# Substitutions in a minibinder against RimP

The target is ribosome maturation factor RimP from Cutibacterium acnes.

Target sequence: MNAERLTRLLEPVVSQVGLELDRVDVVPAGRRRLVRVTIDGDGPDGHGPSLDEISEATAEISHCLDDSGAMGESPYTLEVSSRGVSTPLTQPRHYRRNIGHLVRFTLNPAEEQKSGETFDGRIAEAGEEVVTLEVEAENSKPHKPVYTTREVQLADVAKAVVQVELNRRDAQASKEEN

Starting binder: MIEITEEQREVAKRLVKRFSPDDNPDYPIEAKEDDDNGEKIIVEFYDKDGNKRRFYFFFKNDGYVKLILDGKPKQ

In silico complex, binder last:
């Protein structure tokens, strides 16, 4: 069974749980195969699937693989995960799920440049073709921060990766967790 | 080596019930290790056929979640 056929088999299972199938990989490891399933979705706070949702999906995927016989008689291991922080944003919904996060953008290069512009921006709004960012202005200072709005066409983005923020984001997350 | 947190313990208890529907006996929740995927929690259970099974799950900052489960043995 290859990744394409597994994707078709598993997509309804993941959708039934209310999540999105992002990717299926089959990775050989000697006699044992690793089925790697990456899942996305809004989750309880709009920022990705929870552990409870991932565990429900894992149980349903495991049941489907075992009952369908899709993996045959050979041993396999099932890995189910959400998208990692370092996974690039490549679809409009990925930006939507990361509203409020700081993201490092690399734009497609202009004709005269070897590499595109790189900058950091906080996602304020995310549409199907355009993302609206809050960007720290050049004249911004630590004691008097200045922000401007920047609109970026998704078609102009070569790469976009969520950035780990020092302390400020952690302080808000700690309050909610405690 | 990181000690398991109360949150991680409560998660492990919920996961055991999902994969083993028996009344929750005191399944061992073993020590965790740091690795590239975050804190690894190892949980063992017995399936309905009496086989000892294991699953692993990982916590990471920023909402990343990973769960690993071996496929059920075939006859």
């Amino acid at each position: 069974m290859n990744a394409e056929r597994l994707t078709r088999l598993l997509e309804p299972v993941v959708s039934q749980v209310g999540l999105e199938l992002d990717r299926v990989d089959v990775v050989p490891a000697g006699r044992r195969r690793l089925v790697r399933v990456t899942i996305d979705g809004d989750g309880p706070d709009g920022h990705g699937p929870s552990l409870d949702e991932i565990s429900e999906a894992t149980a349903e995927i495991s049941h489907c693989l075992d009952d369908s016989g899709a993996m045959g008689e050979s041993p396999y291991t099932l890995e189910v995960s959400s998208r990692g922080v370092s996974t690039p944003l490549t679809q409009p919904r990925h930006y939507r799920r990361n509203i409020g996060h700081l993201v490092r953008f690399t734009l497609n290069p202009a004709e005269e440049q070897k590499s595109g512009e790189t900058f950091d921006g906080r996602i304020a709004e995310a549409g199907e073709e355009v993302v609206t960012l809050e960007v720290e202005a050049e004249n911004s200072k630590p004691h008097k921060p200045v922000y401007t709005t920047r609109e970026v066409q998704l078609a102009d983005v070569a790469k976009a990766v969520v950035q780990v923020e020092l302390n400020r984001r952690d302080a808000q997350a700690s309050k909610e967790e405690n | 080596m990181i000690e398991i947190t109360e949150e991680q313990r409560e998660v492990a208890k919920r996961l055991v019930k999902r994969f083993s529907p028996d009344d929750n006996p005191d399944y061992p929740i073993e020590a965790k290790e740091d690795d590239d995927n975050g804190e690894k929690i190892i949980v063992e259970f017995y399936d309905k056929d009496g086989n000892k099974r294991r699953f692993y799950f990982f916590f990471k900052n920023d909402g990343y979640v990973k769960l690993i489960l071996d496929g059920k043995p075939k006859q």

All structures and binding outcomes here are computational estimates, and none has been measured.

## R14->E and L67->P

R14->E with L67->P is predicted to be strongly deleterious. In the starting binder, R14 forms a salt bridge with target D52, while L67 rests against target S55 and T58 and pairs backbones with V80. The candidate cannot be placed reliably. Charge repulsion and proline's missing backbone NH could each be responsible. The starting binder remains the working design.

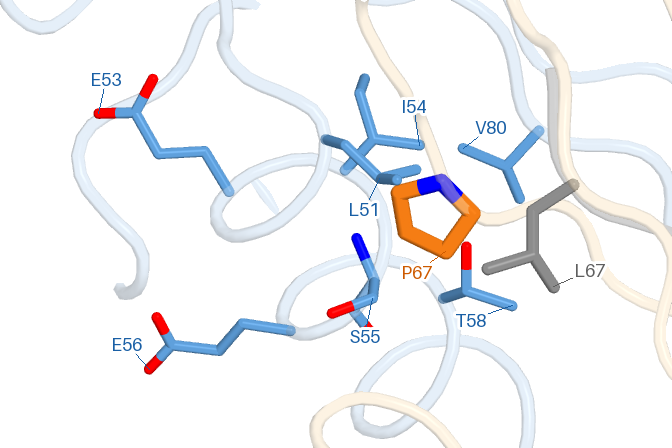
L67->P laid onto the earlier pose near target S55, T58 and V80, with the old side chain gray, the new one orange and target residues blue. Here and below, any dashes link polar atoms that lie close in one sampled model; a bond that most other predictions lack is treated as absent in the text.

## Y64->T and I68->V

Predicted binding is unchanged by Y64->T and I68->V, and neither is kept. Binder loop residue Y64 lies along target S81 through G84, whereas threonine reaches only G84. V68 still meets target E79. The ring's broad contact seems dispensable here.

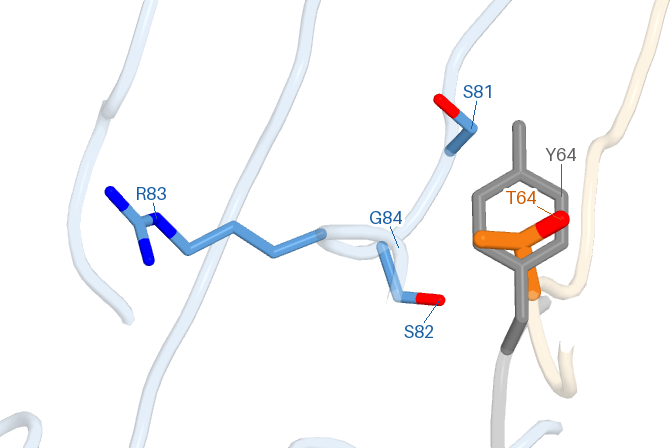
Y64->T beside target S81, S82, R83 and G84.

## V11->E and Q75->E

V11->E with Q75->E is predicted to be neutral, so the working design stands. On the binder's first helix, E11 touches target L51 as valine does, perhaps through its methylene groups. The terminal Q75 only grazes target E73, leaving little to lose when glutamate drops that contact.

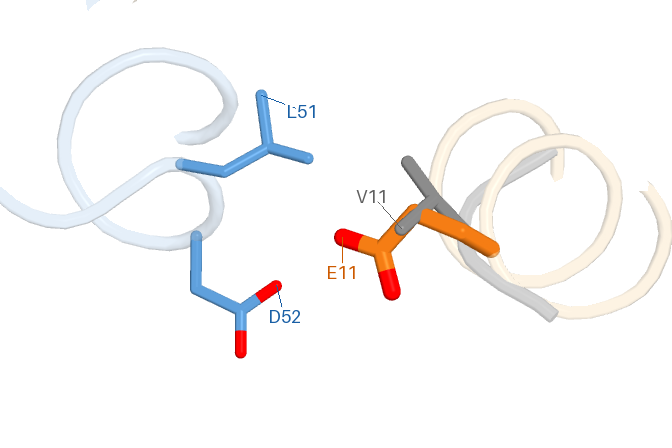
V11->E near target L51 and D52.

## L67->P and I68->V

With L67->P and I68->V, predicted binding is sharply reduced and the pair is discarded. No dependable binding geometry emerges. Since I68->V is tolerated alongside Y64->T, proline is the likely cause: it suits the binder's fourth strand poorly and cannot donate a backbone hydrogen bond to target V80.

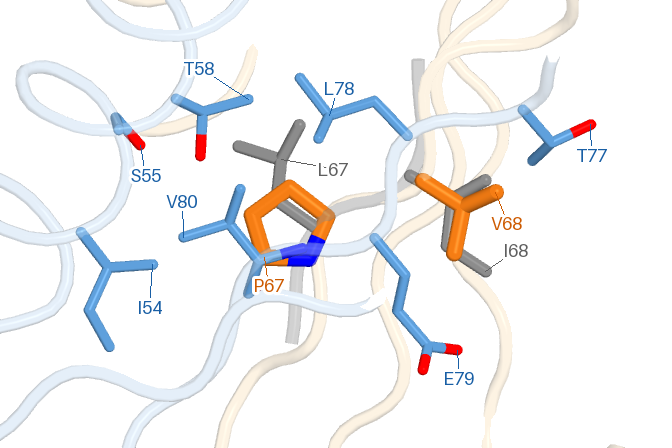
L67->P and I68->V near target T58, E79 and V80.

## L69->V and G71->I

L69->V and G71->I leave predicted binding unchanged and are not adopted. The shorter V69 loses target T58, while I71, in the following binder loop, adds side-chain contact with target Y76. The backbone bonds to target L78 and Y76 both survive, which may matter more than this exchange.

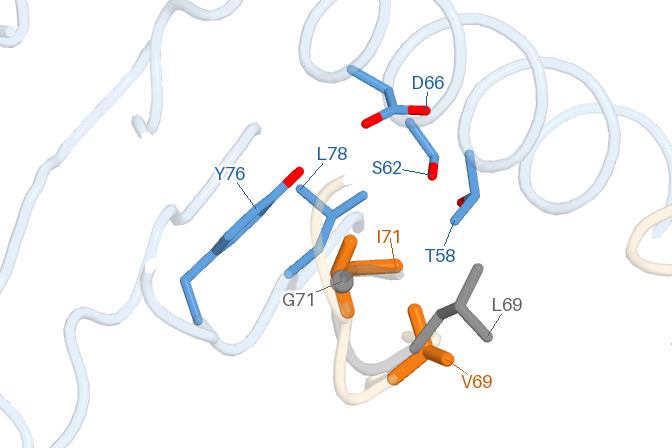
L69->V and G71->I near target T58, Y76 and L78.

## V65->T and L67->W

The combination of V65->T and L67->W is predicted to be deleterious and is dropped. Binder V65 normally sits against target L51 and I54 and hydrogen-bonds to S82. The candidate's placement is uncertain, so a polar group in that greasy spot and crowding by tryptophan are only possible explanations.

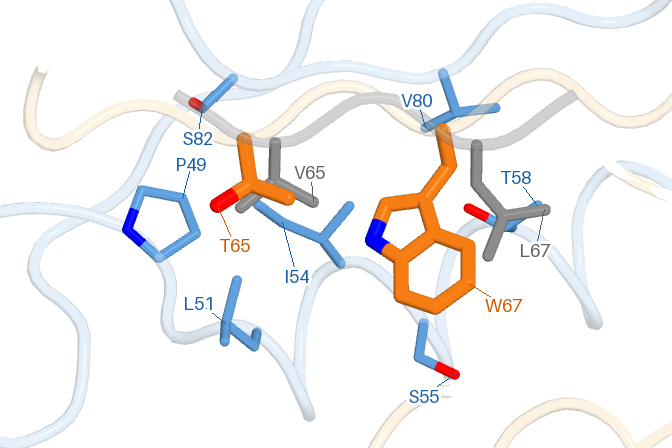
V65->T and L67->W near target L51, I54, S55 and T58.

## F19->M and L67->N

Predicted binding is unchanged with F19->M and L67->N, which are not retained. Binder N67 keeps the backbone link to target V80 and hydrogen-bonds to S55 and T58. An amide of roughly leucine's size plausibly suits these two hydroxyls. On the binder helix, M19 keeps target A59 and trades T58 for S62.

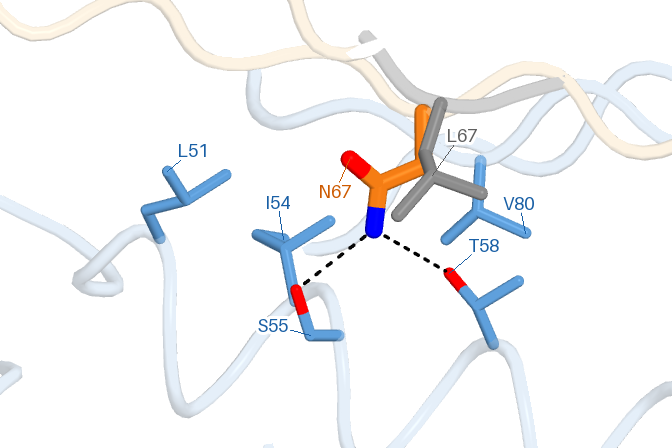
L67->N beside target S55, T58 and V80.

## F59->Y and Y64->F

F59->Y plus Y64->F is predicted to be neutral, and the working design stays. Binder F64 covers target S81 through G84 just as tyrosine does, suggesting the hydroxyl adds little in this pose. Binder loop residue Y59 only brushes target L51, which phenylalanine contacts more fully.

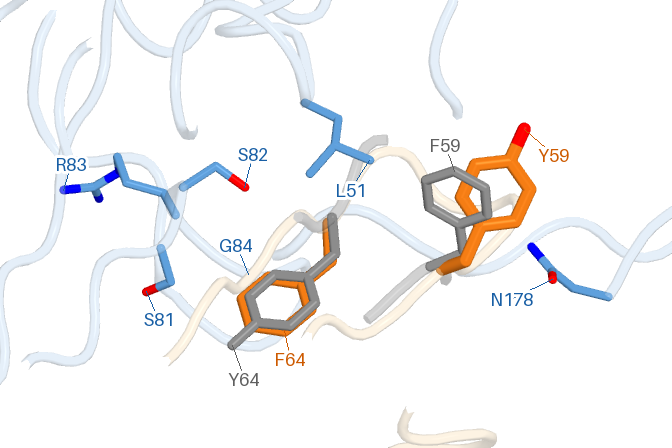
F59->Y and Y64->F near target L51 and S81 through G84.

## V65->A and G71->L

V65->A and G71->L are together predicted to be neutral and are set aside. Even the small A65 reaches target L51 and I54 and preserves the bonds to S82. Binder L71 adds contact with target Y76 and L78, though binder D70 loses its salt bridge to target R32.

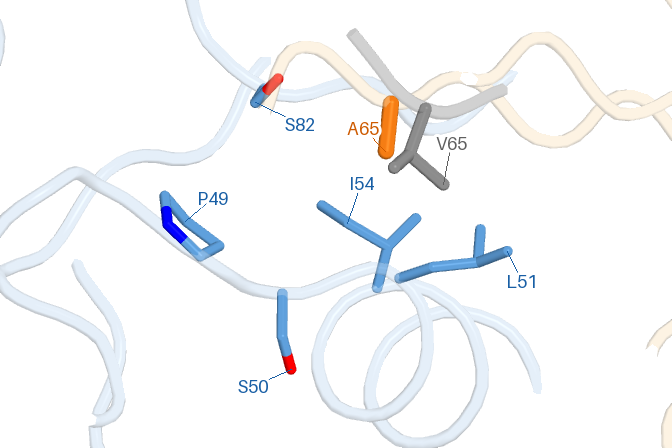
V65->A near target L51, I54 and S82.

## F59->Y and G71->L

Pairing F59->Y with G71->L also leaves predicted binding unchanged, so nothing carries forward. This time binder Y59 holds its contact with target L51. L71 again lies against target Y76 and L78 with the backbone bond to Y76 intact. Simply adding hydrophobic bulk here appears to achieve little.

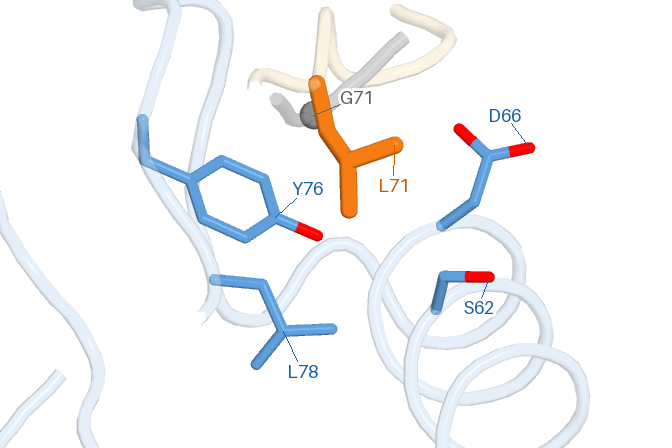
G71->L near target S62, Y76 and L78.

## F57->Y and G71->P

F57->Y with G71->P is predicted to be strongly beneficial, and this candidate becomes the working design. Y57, on the binder's third strand, keeps the contact with target L51. P71 gives up glycine's backbone bond to target Y76 and nestles against R32, P75, Y76 and T77, while binder D70 loses its bonds to R32 and T77. Proline may stiffen the loop into a complementary shape, but the two substitutions share the credit.

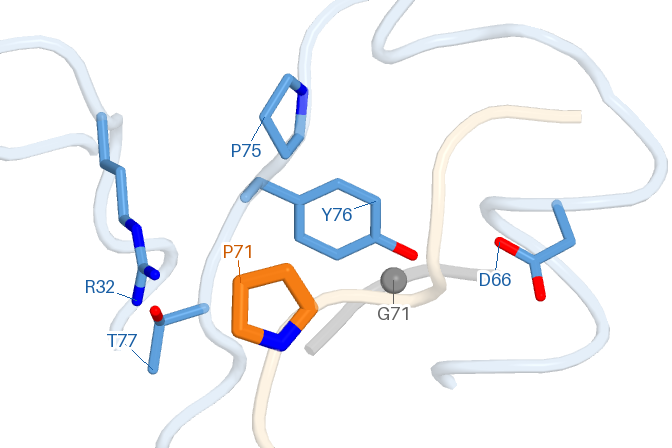
G71->P beside target R32, P75, Y76 and T77.

## D36->N and P71->M

Predicted binding is greatly reduced by D36->N and P71->M, so both are rejected. Binder loop position 36 has no persistent target contact either way. M71 regains the backbone bond to target Y76 but exchanges R32, P75 and T77 for S62 and L78. That resembles the earlier leucine and suggests proline's fit is worth more than the bond.

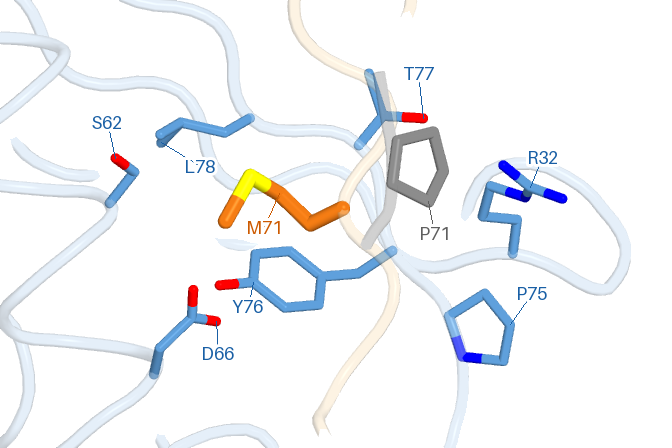
P71->M among target R32, S62 and P75 through L78.

## Y57->F and V65->I

Y57->F with V65->I is predicted to be deleterious and is not kept. Binder F57 still touches target L51, and I65 adds S50 to valine's contacts. The binder helix shifts, with L15 leaving target L51 and F19 leaving T58. Tyrosine may help at 57, but the contacts give no clear cause.

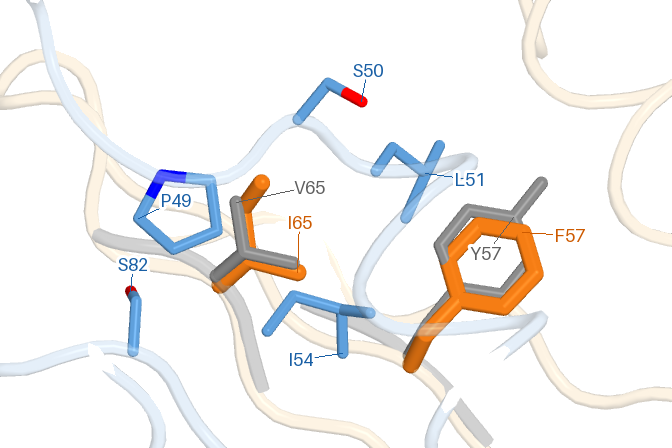
Y57->F and V65->I near target S50, L51 and I54.

## F19->M and V65->A

F19->M and V65->A reduce predicted binding, leaving the working design in place. Binder M19 keeps target T58 and A59, but A65 now falls short of target I54. Each appears in an earlier neutral pair, so their effects may depend on the surrounding sequence.

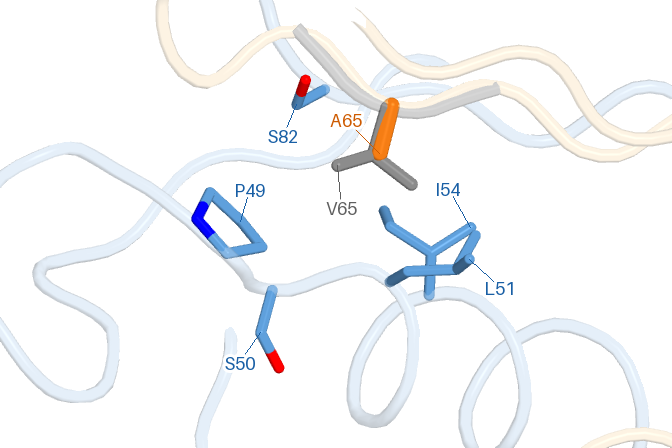
V65->A near target L51, I54 and S82.

## K66->R and L67->W

K66->R with L67->W is predicted to be highly deleterious and is discarded. Binder R66 keeps lysine's contacts with target E79 and S81 and adds a salt bridge to E79. W67 retains target S55 and V80 but loses T58. Both tryptophan candidates fare poorly, hinting that the ring is too large here.

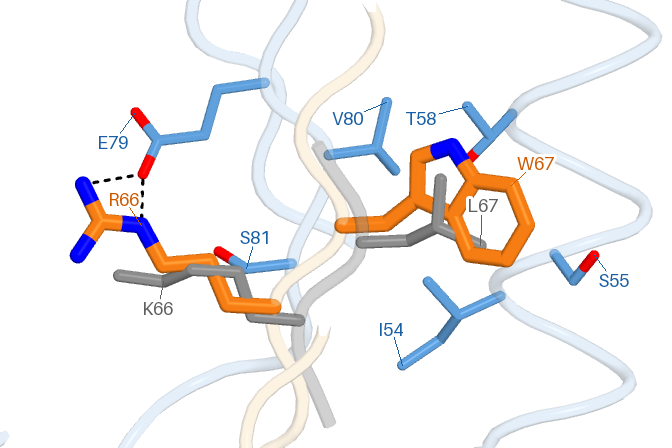
K66->R and L67->W near target S55, T58, E79 and S81.

## Y57->H and L67->A

With Y57->H and L67->A, predicted binding is severely reduced, and neither is adopted. Binder H57 keeps target L51 and gains a hydrogen bond to S55. A67 retains only its backbone link to target V80, losing S55 and T58. An underfilled site is a plausible cause, though histidine may contribute.

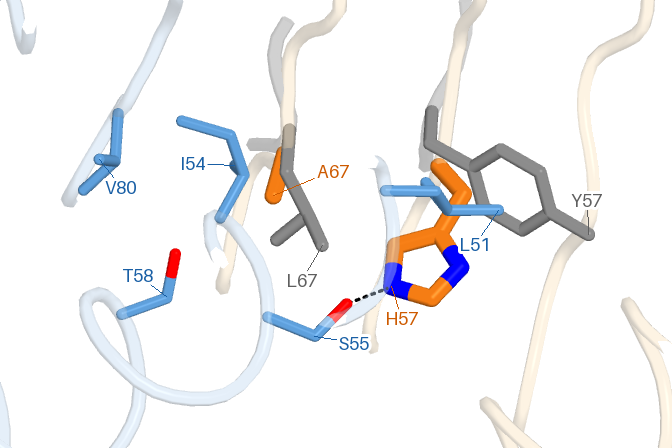
Y57->H and L67->A near target L51, S55 and T58.

## V65->Y and I68->V

Predicted binding is improved by V65->Y and I68->V, and both join the working design. Binder Y65 lies against target S50 and L51, giving up I54 but keeping the bonds to S82. Neighboring binder Y64 leaves target S81, meets H101 and hydrogen-bonds to N98. V68 still touches target E79, so the new ring is the likelier driver, although it is not tested alone.

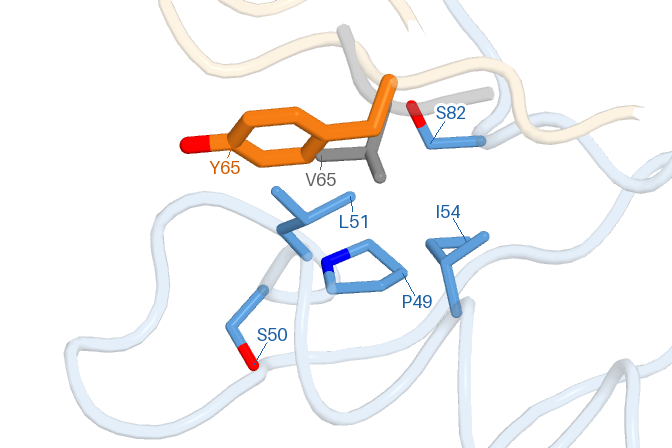
V65->Y near target S50, L51, I54 and S82.

## I4->P and Q8->E

I4->P with Q8->E is predicted to be deleterious and is dropped. These positions, just before and within the binder's first helix, make no lasting target contact before or after. Binder L15, R18 and F19 lose target L51, S55 and T58 respectively while other contacts form, so any effect is probably indirect.

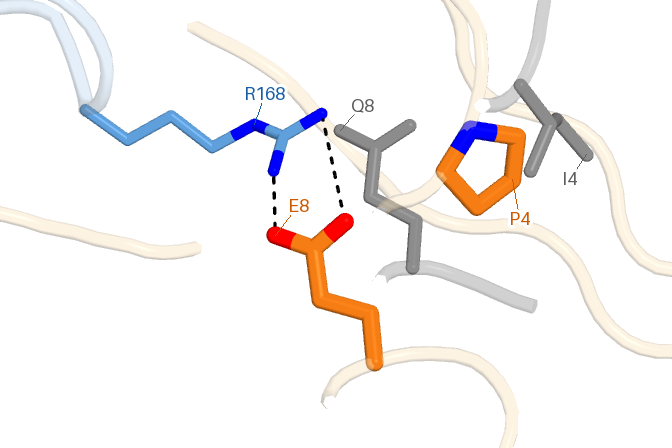
I4->P and Q8->E with target R168.

## What RimP wants from a binder

The best design carries F57->Y, V65->Y, I68->V and G71->P. Its predicted binding is greatly improved over the start, and its interface is modelled with confidence.

Final binder: MIEITEEQREVAKRLVKRFSPDDNPDYPIEAKEDDDNGEKIIVEFYDKDGNKRRFYYFFKNDGYYKLVLDPKPKQ

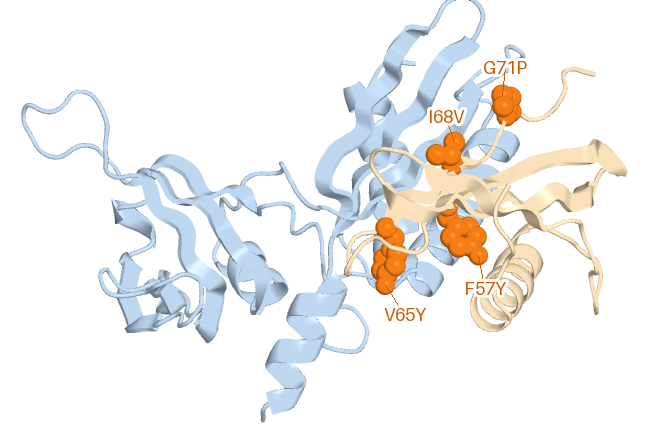
The final complex, with the target pale blue, the binder pale orange and side chains that differ from the start as orange spheres.

The predictions favor a binder strand whose positions 65, 67 and 69 form backbone bonds with target S82, V80 and L78. Position 67 does best with a medium-sized side chain, leucine or asparagine, that reaches target S55 and T58. Candidates with proline, tryptophan or alanine there all fare worse. Proline is instead favored at binder 71, against target P75 through T77, where longer hydrophobic chains offer no predicted gain.

Around target L51, the best model places binder L15 and tyrosines at 57 and 65, though each tyrosine arrives with a partner substitution. The binder helix supplies R14 and R18 for target D52 and E56, and the hydrophobic F19 for T58 and A59. Binder K72 pairs with target D66, and Y64 reaches N98 and H101. Binder positions 11, 59, 64 and 68 look tolerant of the changes tried. The predictions argue for preserving the strand pairing and against assuming that an extra hydrogen bond or salt bridge makes up for a poorer fit.